# Exploring a minibinder interface on UbiX

The target is the flavin prenyltransferase UbiX from Halobacteria, possibly a single domain of it: MDPIVLGVSGASGTTLATRTAEALAEHADVYTVVTDGAKSVMDHETDARSHTIDRLETVSESVYDEDDFGAAIASGTFRTAGMVIVPCSMNTLAKLATGLSDSLLTRAADVTFKEDRPLVVVPRESPLGEIHLENMQTVAGRGATVVPPVLGFYYDPEDLDDVVDHVVGKILDRFGLSYDGFERWSPD

The starting design is a minibinder of 91 residues: SAKVTYDLGEMVLEVEAKESGIVIIELRSEPKNIELIMQAPGLEKLTPEEMEILVDFYLLLMGLEDTPENRKEAEEVIDEAVDEAFEELRR

The two are predicted to dock like this:
């Protein structure tokens, strides 16, 4: 299977990013780009940013900073099966909606659009405004699959795992990949 | 748990009710390529903020104008689906 690009931007959902990377890596080489905003969110959501980055590096073929314009994923001649942006910040979403390609992440997304490859975008933000909904519609209208999870912050961590599994399952389905969420994936 | 599915033509509304009182609500539209997933802990009730988000996406995915009448109809459909899911859970 051709490699998959993983974009991690600065929104709540660090666990969603690592769980997605782990699931994709069972099927394909994963080329990951992490924004400065994502690193800032990791500092707030986890005990240490380095732990999250180490997990991404363990499962990914490469992990790039957003200013690494020499990376293979910046070029349309580097063949991929497509791209996932999880979590996708509203700032990143706005850039995608307007076609602004000012970082490695948005460049890779632009390549994915231009090459007509699958793109899955997982926008995460609260509260949502009218412009955020318009940007989702614009990005979806360009052919991306948009999967916005809306999560309450007062819940049991086990309940968060259920929503993470739903989102990861949707991502893998878009690439035609099986997800090992045991009882949910039994075709019986 | 118990799940109900409403096929509304332009969009599918799916509600899963859990014994804990937590509900997972999915609004998905294949034509529009948008799939909203919400987890709500409101003990069989949605907060006004949760309902407002769902109504926003309902109107977007159904292609309906944002009018008070359309918002009220969306809210009633969503409330009915949630109520039905918890009713099914209790059977």
């Amino acid at each position: 299977m051709d490699p998959i690009v993983l974009g991690v931007s600065g929104a709540s959902g660090t666990t969603l990013a690592t769980r997605t990377a782990e699931a994709l890596a069972e099927h394909a080489d994963v080329y990951t780009v992490v924004t400065d905003g994502a690193k800032s969110v990791m500092d707030h959501e986890t005990d240490a940013r380095s732990h999250t980055i180490d997990r991404l590096e363990t499962v990914s073929e490469s992990v790039y900073d957003e200013d690494d314009f020499g990376a293979a994923i910046a070029s349309g001649t580097f063949r991929t099966a497509g791209m996932v942006i999880v979590p996708c910040s509203m700032n990143t979403l706005a850039k995608l909606a307007t076609g602004l390609s000012d970082s490695l992440l948005t460049r890779a997304a632009d390549v994915t659009f231009k090459e007509d490859r699958p793109l899955v975008v997982v926008p995460r933000e609260s509260p949502l405004g009218e412009i955020h909904l318009e940007n989702m519609q614009t990005v979806a209208g360009r052919g991306a699959t948009v999967v916005p999870p809306v999560l309450g912050f007062y819940y049991d961590p086990e309940d968060l795992d259920d929503v993470v599994d739903h989102v990861v399952g949707k991502i893998l389905d878009r690439f035609g990949l099986s997800y090992d969420g045991f009882e949910r994936w039994s075709p019986d | 748990s118990a799940k109900v599915t409403y096929d509304l033509g332009e969009m599918v509304l799916e509600v899963e009710a859990k014994e804990s009182g937590i509900v997972i609500i999915e609004l998905r539209s294949e034509p529009k390529n948008i799939e909203l997933i919400m987890q709500a802990p409101g003990l069989e009730k949605l907060t006004p903020e949760e309902m407002e988000i769902l109504v926003d996406f309902y109107l977007l995915l159904m292609g309906l104008e944002d009018t008070p009448e359309n918002r009220k109809e969306a809210e009633e459909v969503i409330d009915e689906a949630v109520d039905e899911a918890f009713e099914e859970l209790r059977r």

The site centres on the target's Val146 to Val150, a stretch that pairs with the binder's fourth strand through backbone hydrogen bonds. On one side, the target's Leu133, Met136 and Gln137 meet the binder's first helix. On the other, a target helix presents the charged Asp162 and Lys170 to the binder's strands.

All structures here are computer models, and every effect on binding is predicted from them rather than measured. Mutations are always in the binder, and residues numbered above 100 always belong to the target. Each variant is compared with the parent sequence, meaning the best design so far.

## 1. Positions 36 and 50

The binder's Leu36 rests against the target's Val150, while Glu50, in the first helix, has no steady contact. What happens on changing leucine 36 to tyrosine and glutamate 50 to serine?

Result: The variant comes out far behind in the prediction, with no reliable binding pose. Tyrosine's hydroxyl may be unwelcome on this nonpolar patch, although either mutation could be responsible.

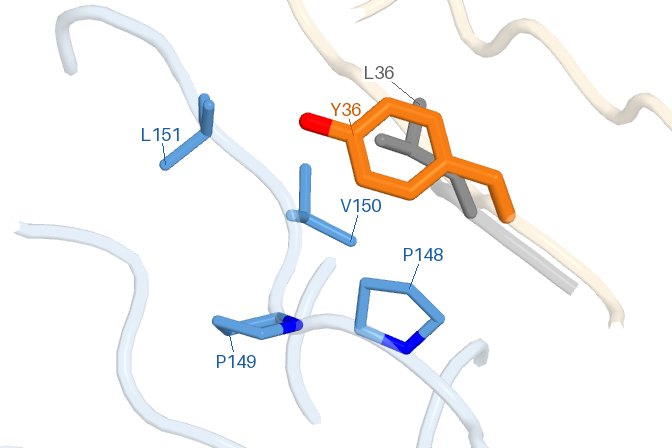
Leucine 36 to tyrosine, with the old side chain gray, the new one orange and the target's Pro148 to Leu151 blue. Each close-up shows one of several predicted models, with close polar atoms joined by dashes; some don't hold up in repeat predictions, and the text doesn't count them.

## 2. Positions 32 and 39

The binder's Lys32, in a loop, grazes Ala140, while Gln39 bonds to the backbone of Val150 and leans on Val163. How does the design respond to mutating lysine 32 to isoleucine and glutamine 39 to glutamate?

Result: The pair is expected to reduce affinity sharply, and the binder cannot be placed with confidence. One possible cause is the new negative charge near the target's Asp159.

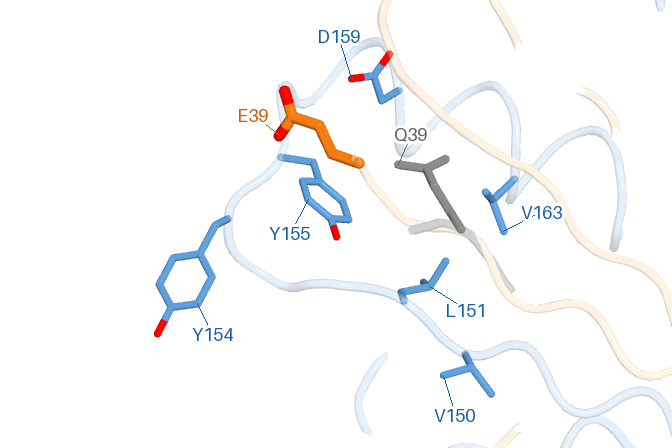
Glutamine 39 to glutamate, laid onto the parent's pose near the target's Val150, Asp159 and Val163.

## 3. Positions 28 and 35

The target's Lys170 lies near the like-charged binder residue Arg28 and forms a salt bridge with Glu35, whose backbone pairs with Val146. What follows from changing arginine 28 to tyrosine and glutamate 35 to glycine?

Result: The modelled interface deteriorates badly, leaving no trustworthy pose. Flexible glycine may loosen the pairing strand, outweighing any relief from charge repulsion.

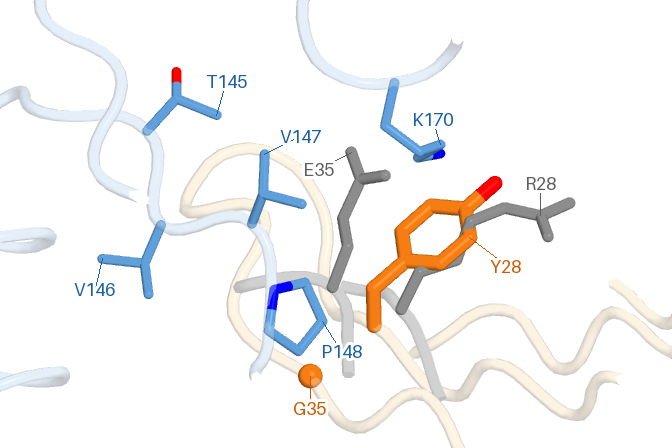
Arginine 28 to tyrosine and glutamate 35 to glycine, beside the target's Val146 and Lys170.

## 4. Positions 16 and 33

Glu16, in the binder's second strand, only brushes His166, and Asn33 makes a backbone hydrogen bond with Val146. What comes of mutating glutamate 16 to asparagine and asparagine 33 to phenylalanine?

Result: Predicted affinity falls steeply, and no convincing complex emerges. A backbone bond does not require asparagine, but a bulky ring might disturb this end of the strand.

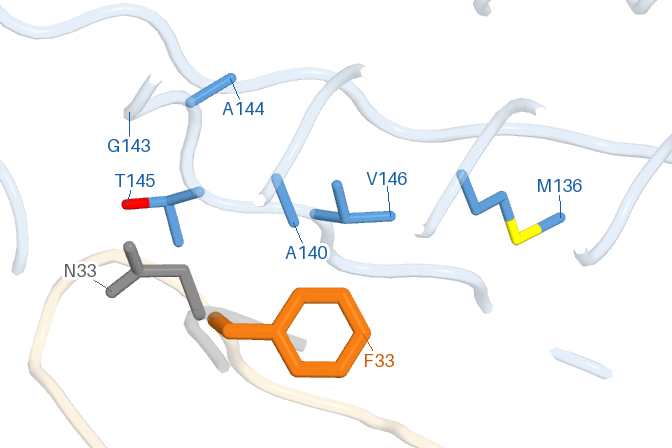
Asparagine 33 to phenylalanine, near the target's Ala140, Gly143 and Val146.

## 5. Positions 26 and 60

The binder's Glu26 forms a salt bridge from the third strand to Lys170, and Leu60, in the first helix, touches Gln137. How do glutamate 26 to aspartate and leucine 60 to arginine fare?

Result: They land far behind in the prediction, without a dependable pose. Aspartate may be too short to reach the lysine from here, and arginine puts a charge where a nonpolar side chain sat.

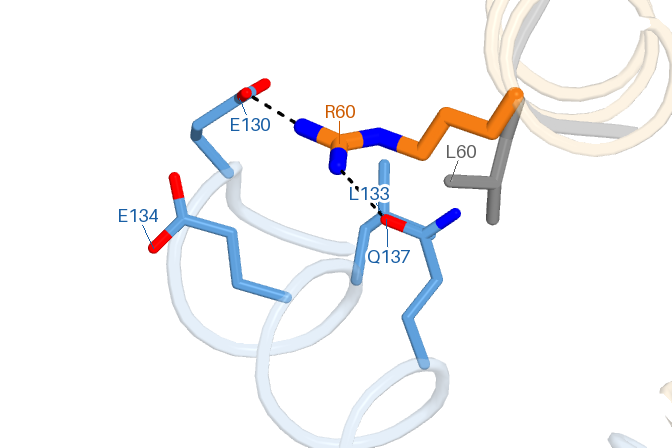
Leucine 60 to arginine, facing the target's Glu130, Leu133, Glu134 and Gln137.

## 6. Positions 35 and 36

In the binder's pairing strand, Glu35 engages Val146 and Lys170, while Leu36 contacts Val150. What is the effect of glutamate 35 to aspartate with leucine 36 to phenylalanine?

Result: The prediction is essentially unchanged, so the starting design remains the parent sequence. Asp35 keeps both the backbone bond and the salt bridge, and Phe36 touches Pro148 as well as Val150. An aromatic ring can apparently fit, so variant 1 may have suffered from its hydroxyl or its second mutation.

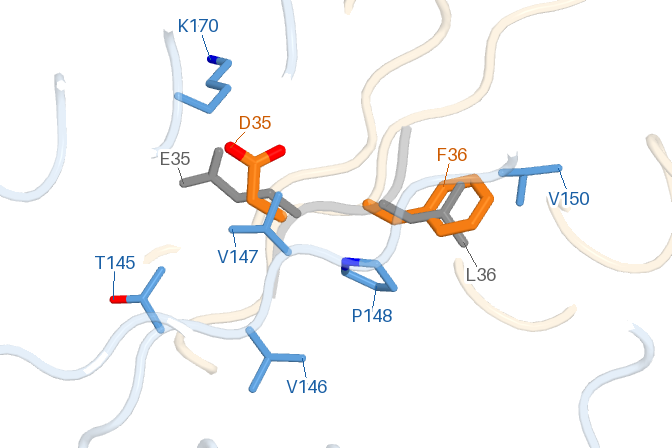
Glutamate 35 to aspartate and leucine 36 to phenylalanine, with the target's Val146, Pro148, Val150 and Lys170.

## 7. Positions 32 and 37

The binder's Lys32 skims Ala140, while Ile37 sits mid-strand, bonded to the backbones of Pro148 and Val150. Where do lysine 32 to tyrosine and isoleucine 37 to tryptophan lead?

Result: A large loss of affinity is expected, and the binder's placement becomes uncertain. Tryptophan may be too large for the space beside the target's helix, though the loop mutation could also contribute.

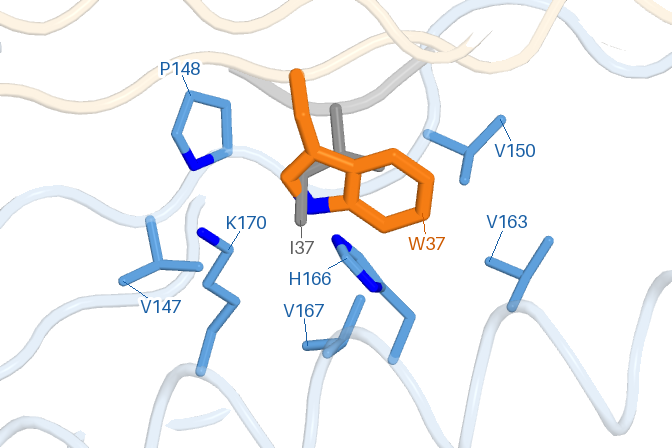
Isoleucine 37 to tryptophan, among the target's Val147, His166 and Val167.

## 8. Positions 22 and 80

Ile22, in the binder's third strand, scarcely reaches Asp159, and Glu80, in the second helix, has no lasting contact. What happens with isoleucine 22 to serine and glutamate 80 to arginine?

Result: The modelled interface improves, and this variant becomes the parent sequence. Ser22 hydrogen bonds to the target's Asp159, as the binder's Gln39 now does too. A small hydroxyl group plausibly suits that carboxylate better than a hydrocarbon does. Arg80 makes no steady contact, but an indirect contribution remains possible.

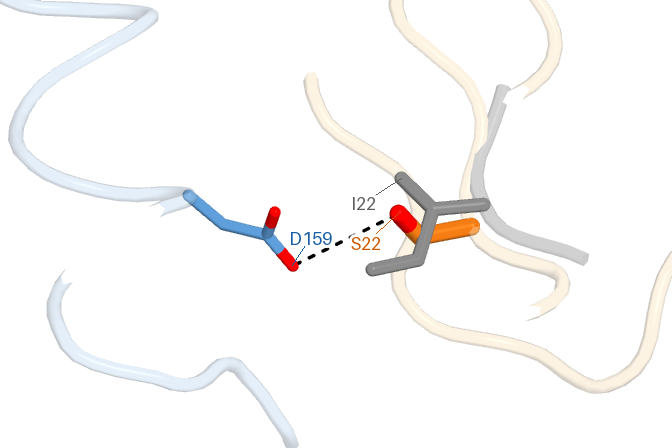
Isoleucine 22 to serine, next to the target's Asp159.

## 9. Positions 34 and 37

The binder's Ile34 touches Ala140, and Ile37, besides its backbone bonds, nestles against Val147, His166 and Val167. What about isoleucine 34 to leucine with isoleucine 37 to histidine?

Result: This variant trails far behind in the prediction. Leu34 reaches Met136, Ala140 and Val146. His37 keeps the backbone pairing and hydrogen bonds to His166, but loses Val147 and Val167, while the binder's Phe57 loses Leu128 and Met136. The new contacts seem a poor trade for that hydrophobic packing.

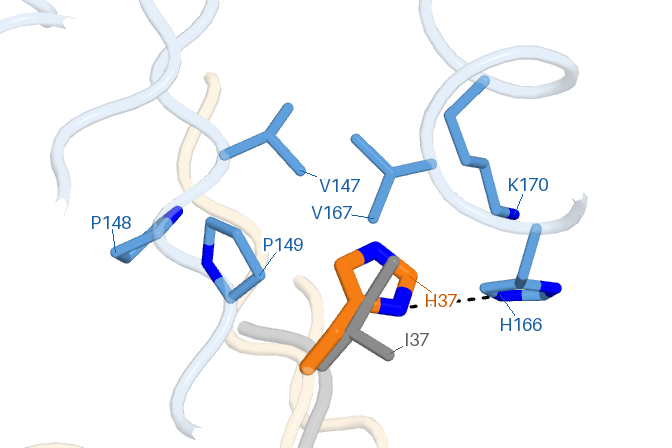
Isoleucine 37 to histidine, with the target's Val147, His166 and Val167.

## 10. Positions 29 and 38

Ser29, in the binder's third strand, has no regular partner, whereas Met38 lies against Val150. How do serine 29 to asparagine and methionine 38 to alanine compare with the parent sequence?

Result: They are expected to reduce affinity greatly. Asn29 gains no partner, Ala38 still touches Val150, and the binder's Ile34 adds Pro148, so the contacts do not explain the drop. Alanine may simply cover the valine less well.

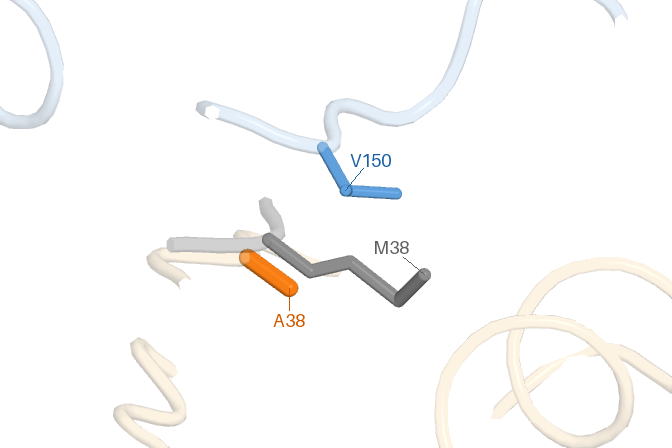
Methionine 38 to alanine, opposite the target's Val150.

## 11. Positions 35 and 49

The binder's Glu35 pairs with Val146 and lies along Lys170 in a salt bridge, while Glu49, in the first helix, makes no stable contact. What do glutamate 35 to arginine and glutamate 49 to histidine do?

Result: The modelled interface deteriorates severely, with no credible pose. Reversing the charge at position 35 probably sets up repulsion from the target's Lys170.

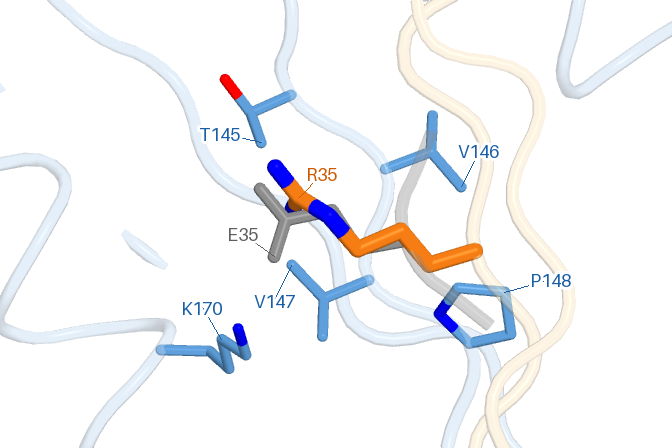
Glutamate 35 to arginine, near the target's Val146 and Lys170.

## 12. Positions 26 and 49

The binder's Glu26 also forms a salt bridge with Lys170, while Glu49 is unengaged. What follows when both lose their charge, through glutamate 26 to glutamine and glutamate 49 to leucine?

Result: The prediction puts the variant far behind. Leu49 finds Met136 and Gln137, but Gln26 has no steady contact and the pose shifts. The binder's Arg28 moves away from Lys170, Gln39 leaves Val163, and Ile53 leaves Val150. The missing bridge, the pull of the new leucine, or both may be responsible.

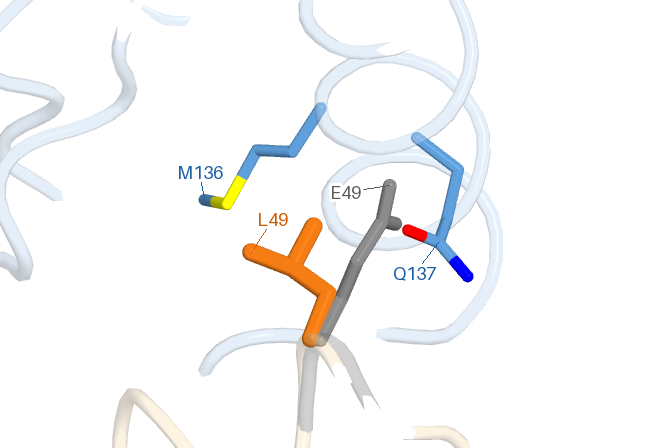
Glutamate 49 to leucine by the target's Met136 and Gln137, with the parent laid onto the new pose.

## 13. Positions 36 and 60

In the current parent sequence, Leu36 sits on the target's Pro148 and Leu60 on Gln137. How does the design take leucine 36 to isoleucine and leucine 60 to histidine?

Result: Expected affinity drops a long way, and no pose is well supported. As in variant 5, a polar replacement for Leu60 accompanies the loss, although isoleucine's different branching could matter too.

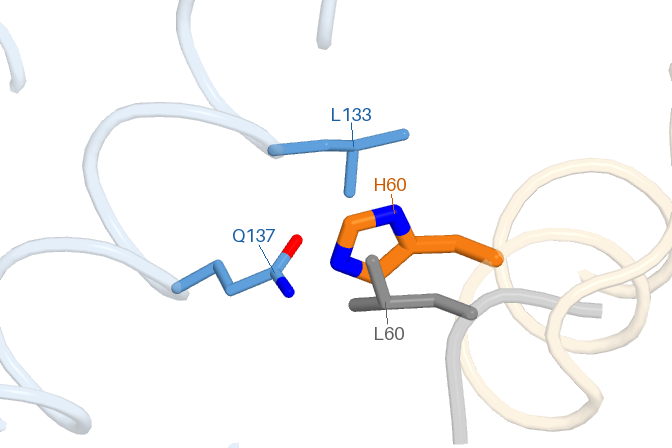
Leucine 60 to histidine, beside the target's Leu133 and Gln137.

## 14. Positions 35 and 38

The binder's Glu35 holds Val146 by its backbone and Lys170 by its side chain, and Met38 covers Val150. What is the outcome of glutamate 35 to threonine with methionine 38 to leucine?

Result: The pair is expected to enhance affinity, and both mutations join the parent sequence. Thr35 keeps the backbone bond but gives up the salt bridge, and Leu38 stays on Val150. Elsewhere, the binder's Ile24 gains contact with Asp162, and Gln39 with Leu151. Threonine's preference for strands and leucine's lower flexibility may steady the pairing, though their effects cannot be separated.

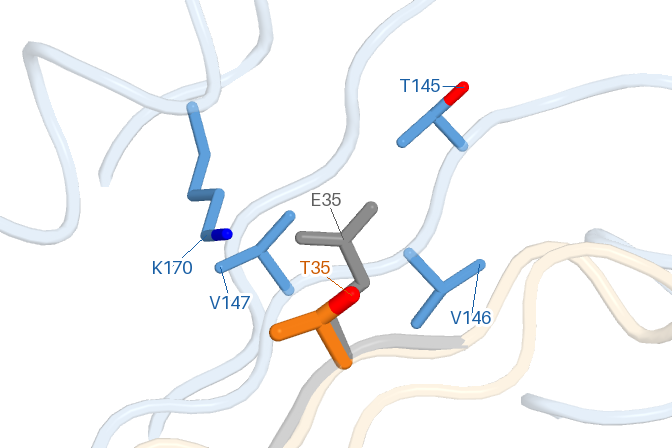
Glutamate 35 to threonine, with the target's Thr145, Val146, Val147 and Lys170.

## 15. Positions 32 and 38

The binder's Lys32 lightly touches Ala140, and Leu38 rests on Val150. What happens on mutating lysine 32 to arginine and leucine 38 to proline?

Result: The variant falls far behind in the prediction and lacks a reliable pose. Proline is the likelier cause, since its ring restricts the backbone and tends to break strands.

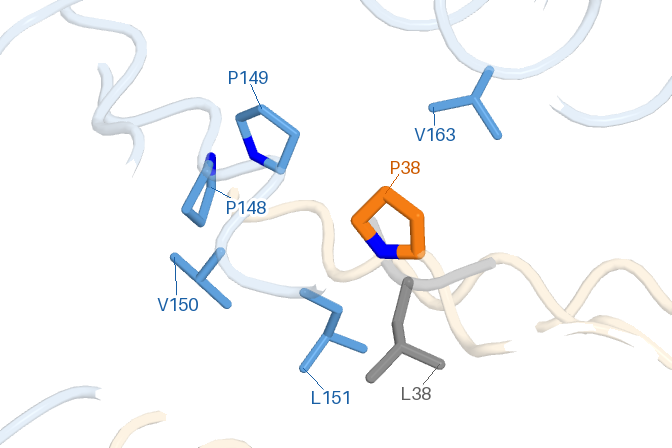
Leucine 38 to proline, alongside the target's Pro148 to Leu151.

## 16. Positions 39 and 47

The binder's Gln39 now pairs with the backbones of Val150 and Gly152, touches Leu151 and Val163, and hydrogen bonds to Asp159. Thr47, in a loop, has no steady contact. How do glutamine 39 to tyrosine and threonine 47 to alanine fare?

Result: They come out about level in the prediction and are not kept. Tyr39 preserves those contacts and adds Tyr155. The binder's Lys18 gains packing against Asp162 while Pro41 loses Gly152, so gains and losses may cancel.

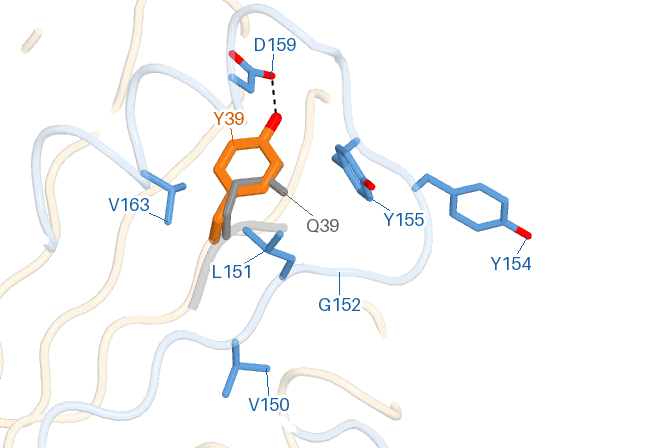
Glutamine 39 to tyrosine, among the target's Leu151, Tyr155, Asp159 and Val163.

## 17. Positions 33 and 39

At opposite ends of the binder's pairing strand, Asn33 bonds to Val146, and Gln39 to Val150, Gly152 and Asp159. What if asparagine 33 to glycine accompanies glutamine 39 to tyrosine?

Result: The modelled interface deteriorates greatly. Those bonds all persist, and the binder's Glu26 adds one to His166, though Tyr39 touches neither Leu151 nor Tyr155. Since variant 16 tolerates the tyrosine, suspicion falls on glycine, which may let the strand fray.

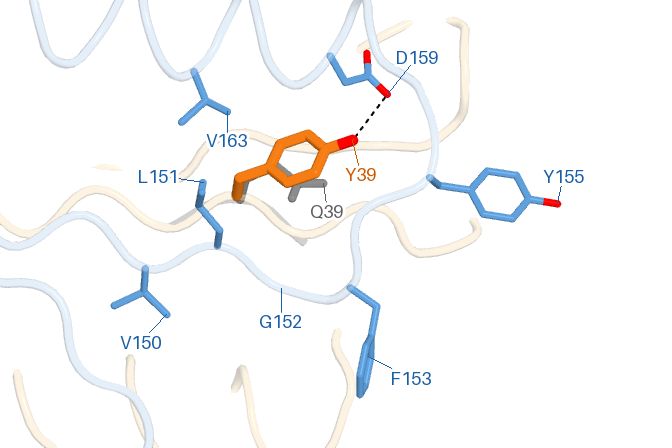
Glutamine 39 to tyrosine, near the target's Val150, Gly152, Asp159 and Val163.

## 18. Positions 39 and 50

The binder's Gln39 lies against Leu151, Asp159 and Val163, while Glu50 just reaches Gly152. What does glutamine 39 to tyrosine do alongside glutamate 50 to aspartate?

Result: Predicted affinity hardly moves, and the parent sequence stays. Tyr39 retains the hydrogen bonds and exchanges Leu151 for Tyr155, while Asp50 still only grazes Gly152. The binder's Glu26 bonds to His166, but Pro41 loses Gly152, again suggesting an even trade.

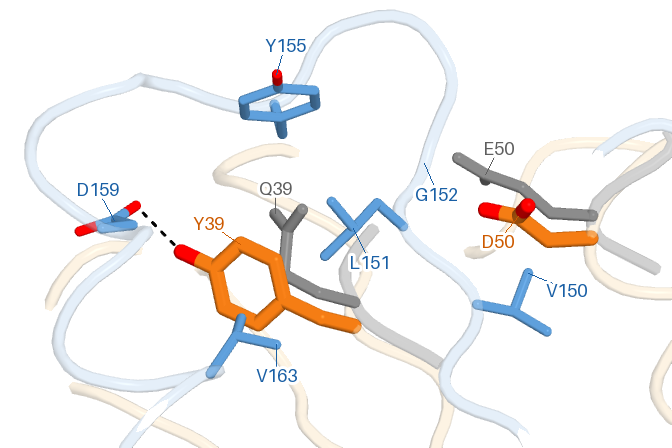
Glutamine 39 to tyrosine and glutamate 50 to aspartate, with the target's Gly152, Tyr155 and Asp159.

## The final design

The best design is variant 14, which comes out far ahead of the start in the prediction. It carries isoleucine 22 to serine, glutamate 35 to threonine, methionine 38 to leucine and glutamate 80 to arginine. Its interface is modelled with confidence, although the Ser22 hydrogen bond is not among its steady contacts.

Its sequence is: SAKVTYDLGEMVLEVEAKESGSVIIELRSEPKNITLILQAPGLEKLTPEEMEILVDFYLLLMGLEDTPENRKEAEEVIDRAVDEAFEELRR

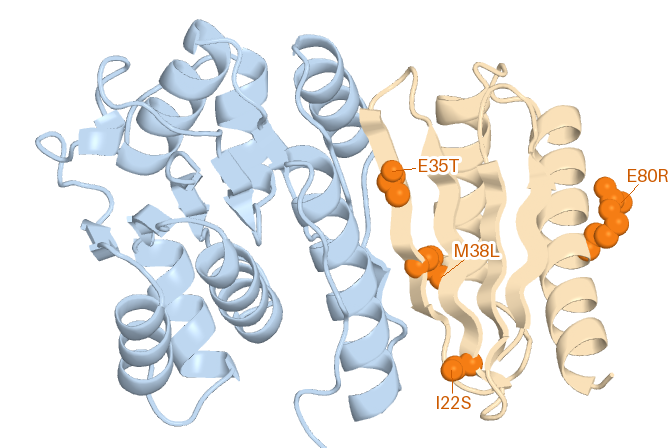
The whole final complex, with the target pale blue, the binder pale orange and side chains that differ from the start as orange spheres.

## What this target wants from a binder

The predictions favor a firm strand at binder positions 33 to 39, paired with the target's Val146, Pro148, Val150 and Gly152. Its nonpolar side chains need to fit: isoleucine at 37 against Val147 and Val167, leucine at 38 on Val150, and leucine or phenylalanine at 36. Position 35 accepts an acid, but the best design uses threonine. Position 39 suits glutamine or tyrosine, both able to hydrogen bond to Asp159.

Around the strand, the favored binder has a small polar residue at 22, salt bridges from Lys18 to Asp162 and from Glu26 to Lys170, and nonpolar packing from Ile24, Pro41, Ile53, Phe57 and Leu60.

Because the mutations come in pairs, the cautions are inferences. The predictions disfavor glycine or proline in the pairing strand, alanine at 38, tryptophan or histidine at 37, and polar replacements at 60. They also argue against new like charges, such as arginine at 35 beside the target's Lys170 or glutamate at 39 beside its Asp159.